User: The target is a STAS domain-containing protein from Lentisphaerota.

Target sequence: MPRVFFMVKYEEVEGRLICYFEGRMDTANSTKLEDEVFDHVLRKRIPTVFDLKEVNFVSSAFFRICIKAARATKEMKLTIINAAPFVKDGFKITGLDKIMDIQ

Starting minibinder sequence: MEEINLENLSEDELKMLIIDFFVEILDLEEEEGVDTEKIKEIIKYIEKVIKFVPNPKAKIAYERFLKDYKERLKKLEEQ

Model: All structures and effects discussed here are computed predictions, untested by experiment.

User: Is the binder's p.Asp27Pro mutant going to bind the target worse?

Model: Yes, much worse, the prediction says. Asp27, in the binder's first helix, forms a salt bridge with target Arg71, while the mutant has no reliable bound pose. Proline removes the charge and lacks a backbone amide hydrogen, so it may also disrupt the helix.

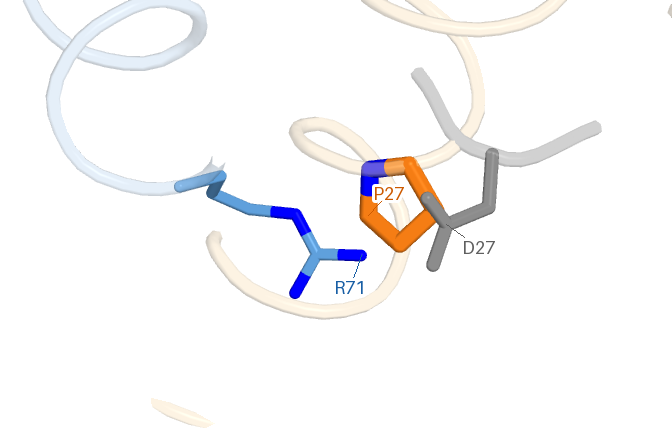
Position 27 with p.Asp27Pro overlaid near target Arg71, showing the old side chain in gray, the new in orange and target residues in blue. Each close-up shows one of several predicted models, with close polar atoms joined by dashes; a bond that most other predictions lack is treated as absent in the text.

User: Thinking about p.Asp68Thr. Worth it?

Model: Probably not; binding is predicted to fall sharply. Asp68, in the binder's third helix, hydrogen-bonds to target Ser60. With threonine, no convincing complex emerges, perhaps because a neutral hydroxyl substitutes poorly for the carboxylate.

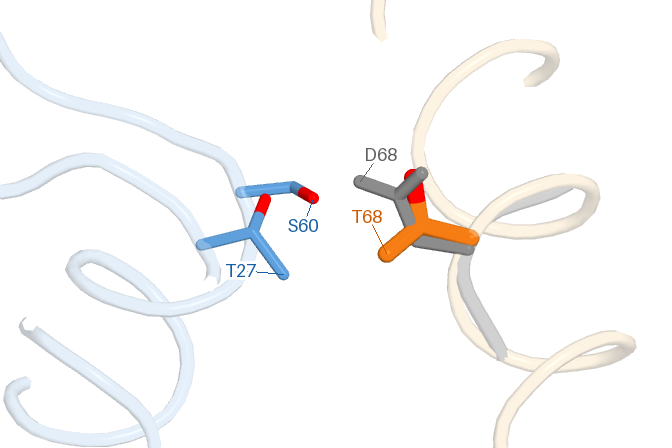
An overlay of p.Asp68Thr beside target Thr27 and Ser60.

User: How would you characterise the impact of p.Phe65His on the bound state?

Model: The modelled bound state is destabilised. Phe65, in the third helix, rests against target Ser60, Phe63 and Thr94. The binder now sits differently, with histidine touching target Ile93 and hydrogen-bonding to the backbone of Lys92 and Ile93. The original patch seems to prefer a nonpolar side chain.

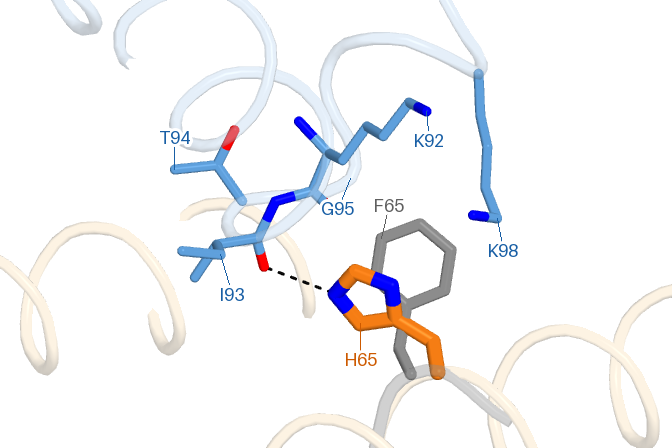
The p.Phe65His site, with the old binder laid onto the new pose, near target Lys92, Ile93 and Thr94.

User: Predict the direction in which p.Arg72Lys shifts affinity.

Model: Neither direction; predicted affinity is about unchanged. Binder Arg72, in the third helix, lies against target Arg64 despite their like charges. Lysine does the same and adds a salt bridge to target Glu34, without evident benefit. The starting sequence remains the working design.

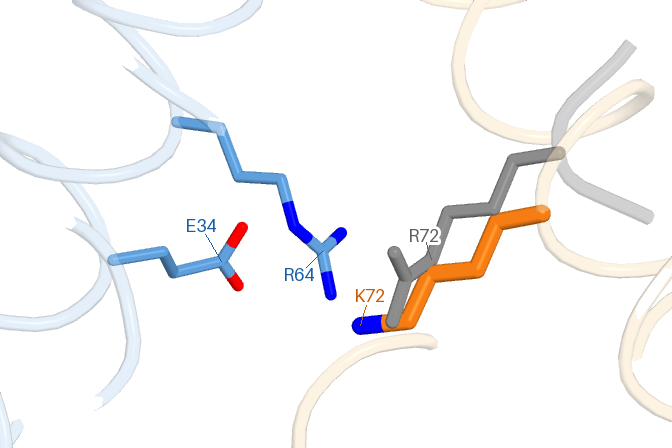
The p.Arg72Lys change with target Glu34 and Arg64.

User: Would ordering p.Asp27Leu give me a better binder than I have now?

Model: No, an equivalent one is expected, so it is not kept. Leucine trades the salt bridge to target Arg71 for packing against it, and binder Glu30 takes over the charge pairing. Binder Asp68 leaves target Ser60 and replaces Glu29 as the partner of target Arg64, while binder Phe65 reaches target Leu96. Asp27's salt bridge thus looks replaceable.

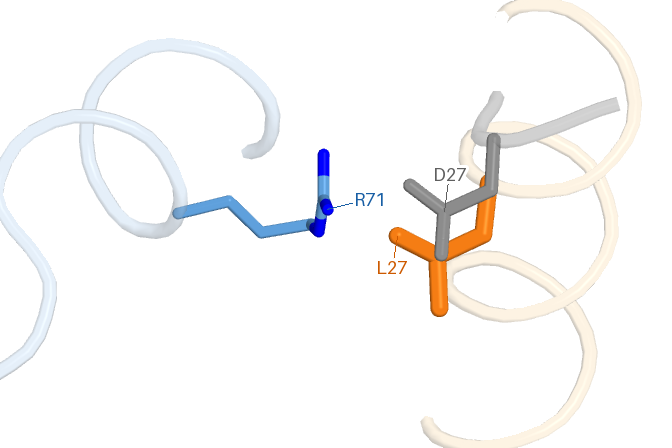
The p.Asp27Leu change beside target Arg71.

User: Hey, p.Asp68Ser: good idea or bad idea for binding?

Model: Bad idea; predicted binding drops steeply. Aspartate's hydrogen bond to target Ser60 gives way to an uncertain pose. Serine fares like threonine despite being unbranched, which points toward the missing carboxylate as the problem.

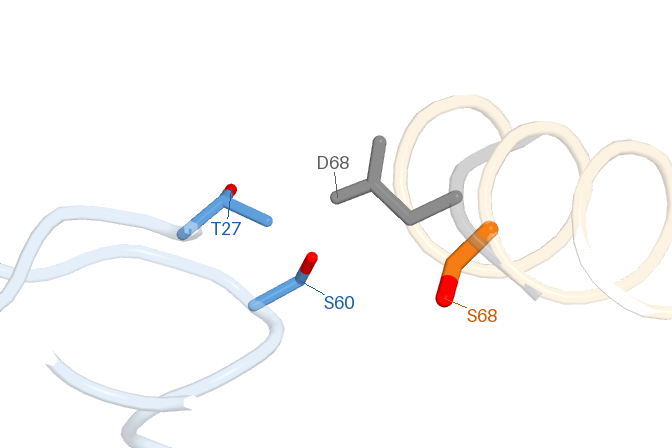
An overlay of p.Asp68Ser near target Thr27 and Ser60.

User: Is the mutant with p.Ile19Phe and p.Tyr69Glu going to bind worse?

Model: Yes, it is predicted to be worse. In the first helix, Ile19 touches target Gly95 and Leu96, whereas phenylalanine touches Ile67 and Leu96. In the third, Tyr69's packing against target Arg64 becomes a glutamate salt bridge. Either the added bulk at 19 or the lost ring at 69 could be responsible.

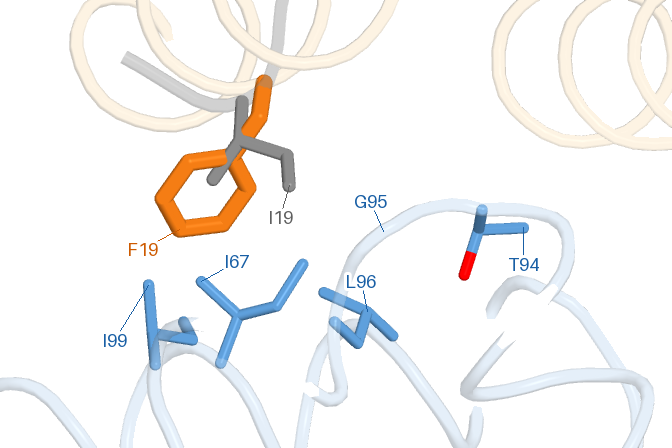
The p.Ile19Phe change among target Ile67, Gly95, Leu96 and Ile99.

User: Is p.Asp68Arg worth trying?

Model: Probably not; a large loss of binding is predicted. Where aspartate hydrogen-bonds to target Ser60, arginine brings a long, positive side chain, and the binder finds no dependable placement. All three replacements suggest that a short acid suits this spot.

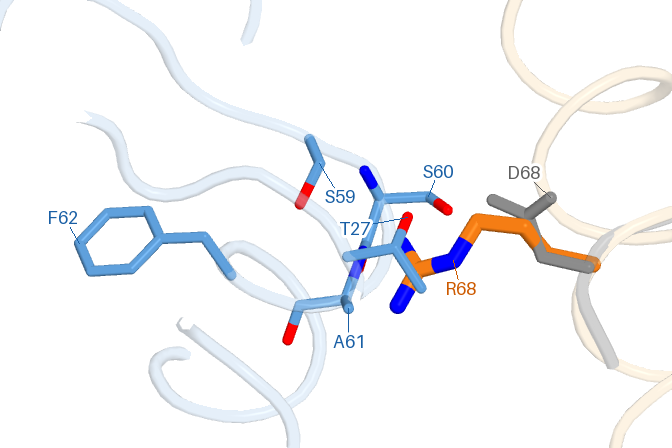
An overlay of p.Asp68Arg near target Ser59, Ser60, Ala61 and Phe62.

User: What do p.Val23Ala and p.Glu29Asp together do to the bound state?

Model: They strongly destabilise it in the prediction. Along the binder's first helix, Val23 leans on target Arg71 and Glu29 pairs with target Arg64. Both side chains get shorter, and no clear pose remains. Less packing, less reach or both could explain it.

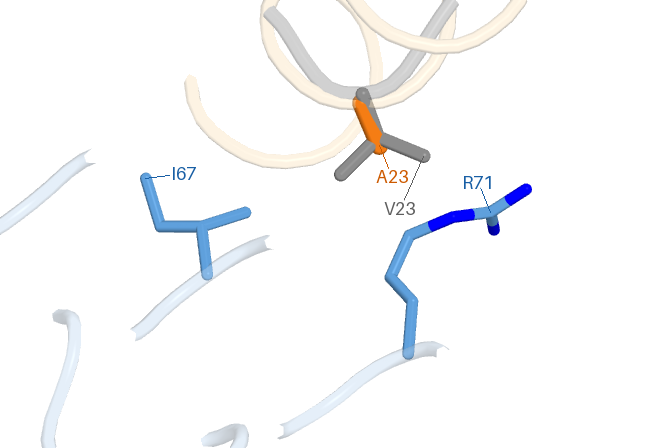
An overlay of p.Val23Ala near target Ile67 and Arg71.

User: Which way do p.Asp27Ser and p.Glu29Gln together shift affinity?

Model: Downward; predicted affinity drops a long way. The acids that pair with target Arg71 and Arg64 both become neutral, and the pose is unresolved. Leucine is tolerated at 27, so the cause may be serine's small size, the lost charge at 29 or the combination.

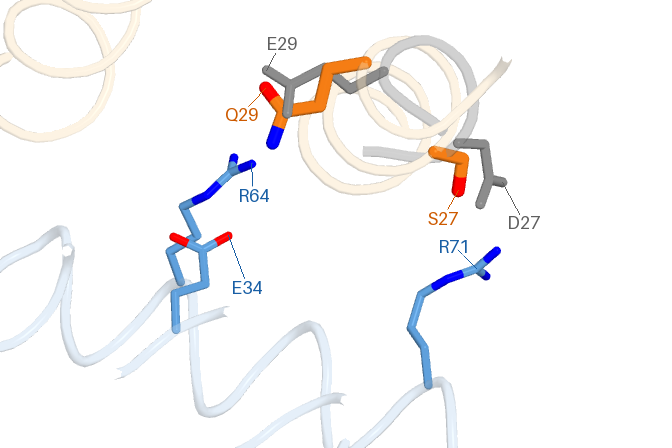
An overlay of p.Asp27Ser and p.Glu29Gln with target Glu34, Arg64 and Arg71.

User: Would ordering p.Ala61Pro get me a better binder?

Model: No, a far worse one is expected. Binder Ala61 only grazes target Thr94, yet proline leaves no trustworthy pose. So slight a contact hardly explains this; proline more likely distorts the third helix, which carries Tyr62, Phe65 and Asp68.

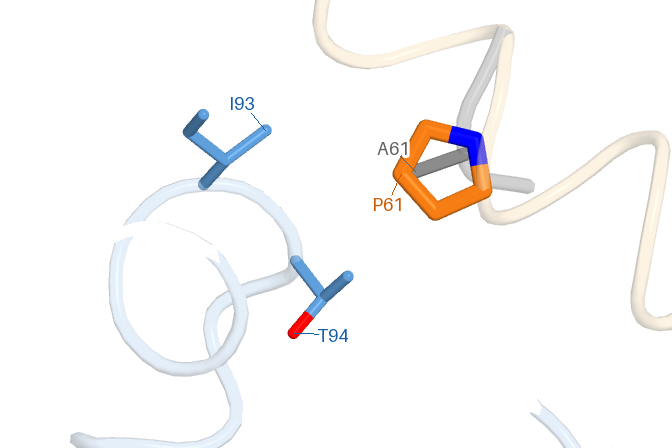
The binder's p.Ala61Pro change near target Ile93 and Thr94.

User: And p.Asp12Glu: good idea or bad?

Model: Neither, really. Predicted binding holds steady, and the change is not adopted. Either acid at this first-helix position forms a salt bridge with target Lys98, so the extra length seems unimportant. Binder Arg72 also picks up target Glu34, to no apparent advantage.

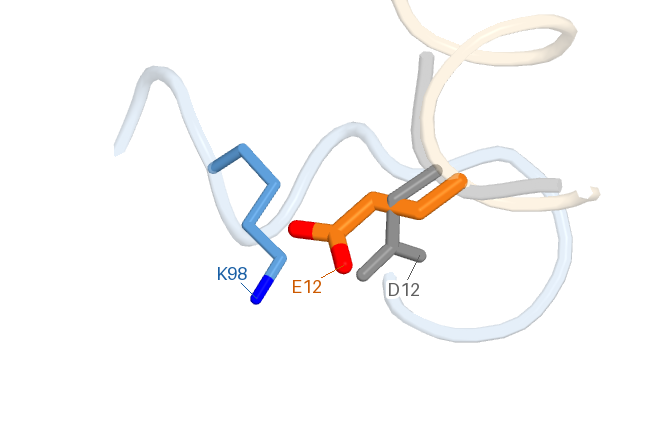
The p.Asp12Glu change beside target Lys98.

User: Will the mutant with p.Glu29Lys and p.Tyr62Leu bind worse?

Model: Yes, far worse by prediction. Lysine puts a positive charge where Glu29 pairs with target Arg64. Leucine removes the ring and hydroxyl of Tyr62, a third-helix residue that packs against target Thr94 and hydrogen-bonds to its backbone. The pose becomes uncertain, and either change might account for that.

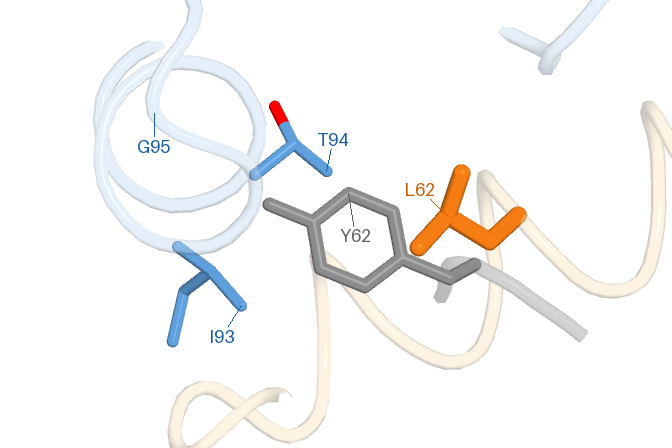
An overlay of p.Tyr62Leu near target Ile93, Thr94 and Gly95.

User: Thinking about p.Tyr69Phe. Worth it?

Model: Probably, yes. A large gain in binding is predicted, and this mutant becomes the working design. Tyr69 packs against target Arg64, while phenylalanine only brushes it. The binder's own Arg64 gains a backbone hydrogen bond to target Ser60, and binder Arg72 pairs with target Glu34. The Asp12 salt bridge to target Lys98 and the Asp68 hydrogen bond to target Ser60 are lost, so that bond alone cannot explain Asp68's importance. These contacts do not clearly explain the gain; shedding the hydroxyl may let the helix settle better.

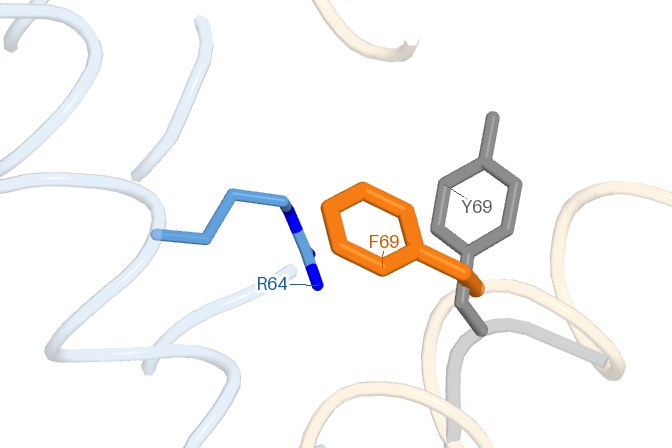
The p.Tyr69Phe change beside target Arg64.

User: How would you characterise the impact of adding p.Met16Ser and p.Arg72Met?

Model: The computed bound state is destabilised. Met16, in the first helix, lies against target Lys98, but serine makes no lasting contact. Methionine at 72 loses the salt bridge to target Glu34 and scarcely meets target Arg64. Binder Asp68 regains target Ser60, but this apparently cannot offset the losses, whose shares are unknown.

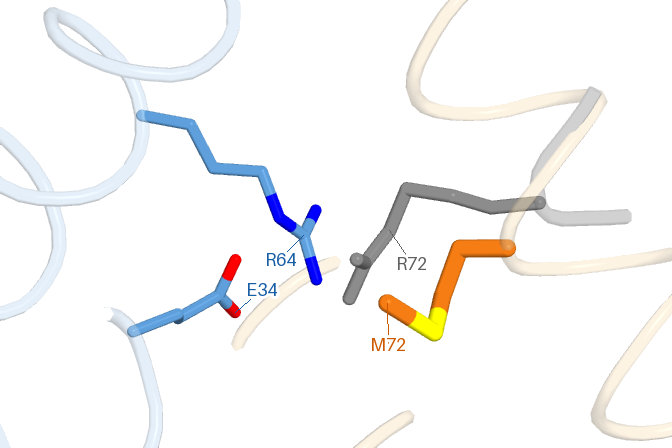
The p.Arg72Met change with target Glu34 and Arg64.

User: Predict the direction of the affinity shift for p.Asp12Glu with p.Arg72Met.

Model: Downward; affinity likely drops. Either acid at 12 now hardly reaches target Lys98. Methionine again gives up the pairing with target Glu34 and most contact with target Arg64, although binder Asp68 hydrogen-bonds to target Ser60 and the Ala61 backbone. Since p.Asp12Glu alone is neutral in the starting design, position 72 is the likelier cause. Neither methionine mutant is kept.

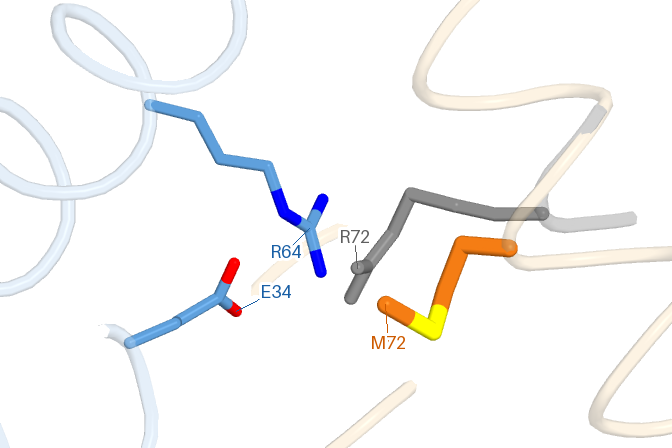
The p.Arg72Met site in this mutant, near target Glu34 and Arg64.

User: Would ordering p.Leu26Ile give me a better binder than the working design?

Model: Yes, a better binder is predicted, and the change joins p.Tyr69Phe in the working design. Both residues pack from the first helix against target Arg64, Ile67 and Lys68, and binder Asp68 recovers its hydrogen bond to target Ser60. With the same neighbours at 26, the reason is unclear, though isoleucine's branching may fit more snugly.

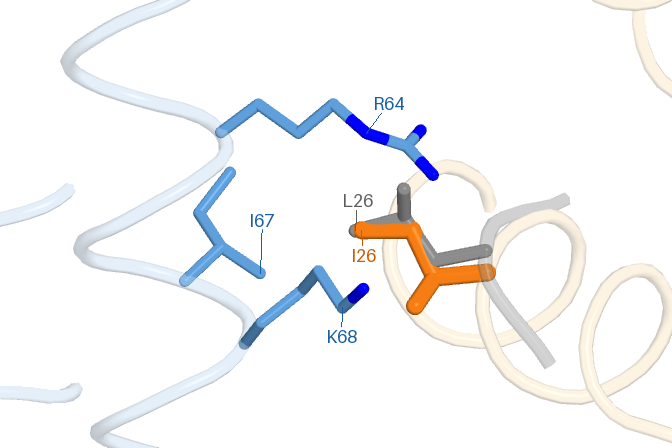
The p.Leu26Ile change among target Arg64, Ile67 and Lys68.

User: Hey, p.Val23Leu with p.Phe65Leu: good idea or bad idea?

Model: Good idea; predicted affinity rises, and both changes are kept. Leu23 rests on target Arg71 as valine does. Leu65 retains phenylalanine's current contacts with target Ser60, Phe63 and Ile67, and adds Arg64. Binder Ile26 shifts from target Arg64 toward Arg71, binder Asp68 nestles against target Ser60 and Ala61, and binder Arg72 lets go of target Glu34. The leucines may improve the fit, but neither can be credited alone.

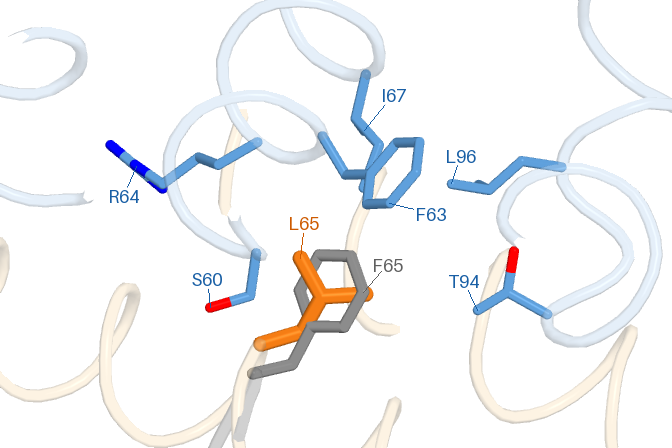
The p.Phe65Leu change among target Ser60, Phe63, Arg64, Ile67, Thr94 and Leu96.

User: Which design comes out best, and what does this target want?

Model: The best carries p.Val23Leu, p.Leu26Ile, p.Phe65Leu and p.Tyr69Phe. It has a confidently modelled interface and is predicted to bind far better than the start.

Final sequence: MEEINLENLSEDELKMLIIDFFLEIIDLEEEEGVDTEKIKEIIKYIEKVIKFVPNPKAKIAYERLLKDFKERLKKLEEQ

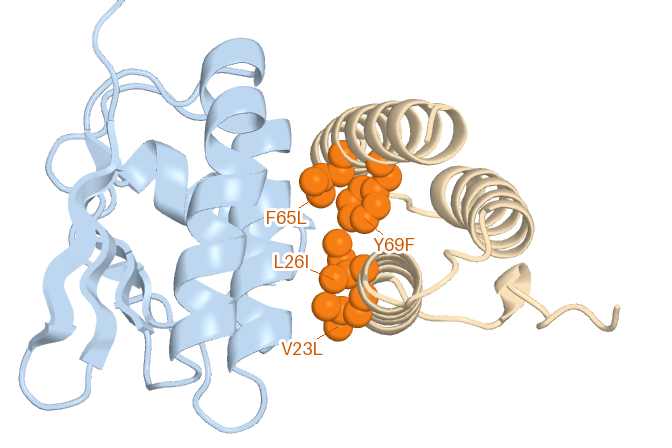
The whole final complex, with the target pale blue, the binder pale orange and side chains that differ from the start as orange spheres.

The predictions favour nonpolar packing from the binder's first and third helices. Ile19 covers target Gly95, Leu96 and Ile99, while Leu23 and Ile26 meet target Arg71, whose long side chain offers packing surface as well as charge. Leu65 sits against target Ser60, Phe63, Arg64 and Ile67. At 69, beside target Arg64, phenylalanine is strongly preferred to tyrosine.

Around this packing, they favour aspartate at binder position 68, facing target Ser60 and Ala61, and probably a positive residue at 72, which finally pairs with target Asp35. Binder Asp27, Glu29 and Glu30 complement target Arg71, Arg64 and Lys68 respectively. Binder Lys15 and Tyr62 hydrogen-bond to the target backbone at Ile93 and Thr94, and Met16 rests on target Lys98. Keeping Met16, Ile19, Glu29 and Tyr62 is prudent, although they change only in double mutants. Positions 12 and 27 allow some freedom.

The predictions disfavour proline in the contacting helices, histidine at 65 and replacement of Asp68, and an extra salt bridge does not by itself bring a predicted gain.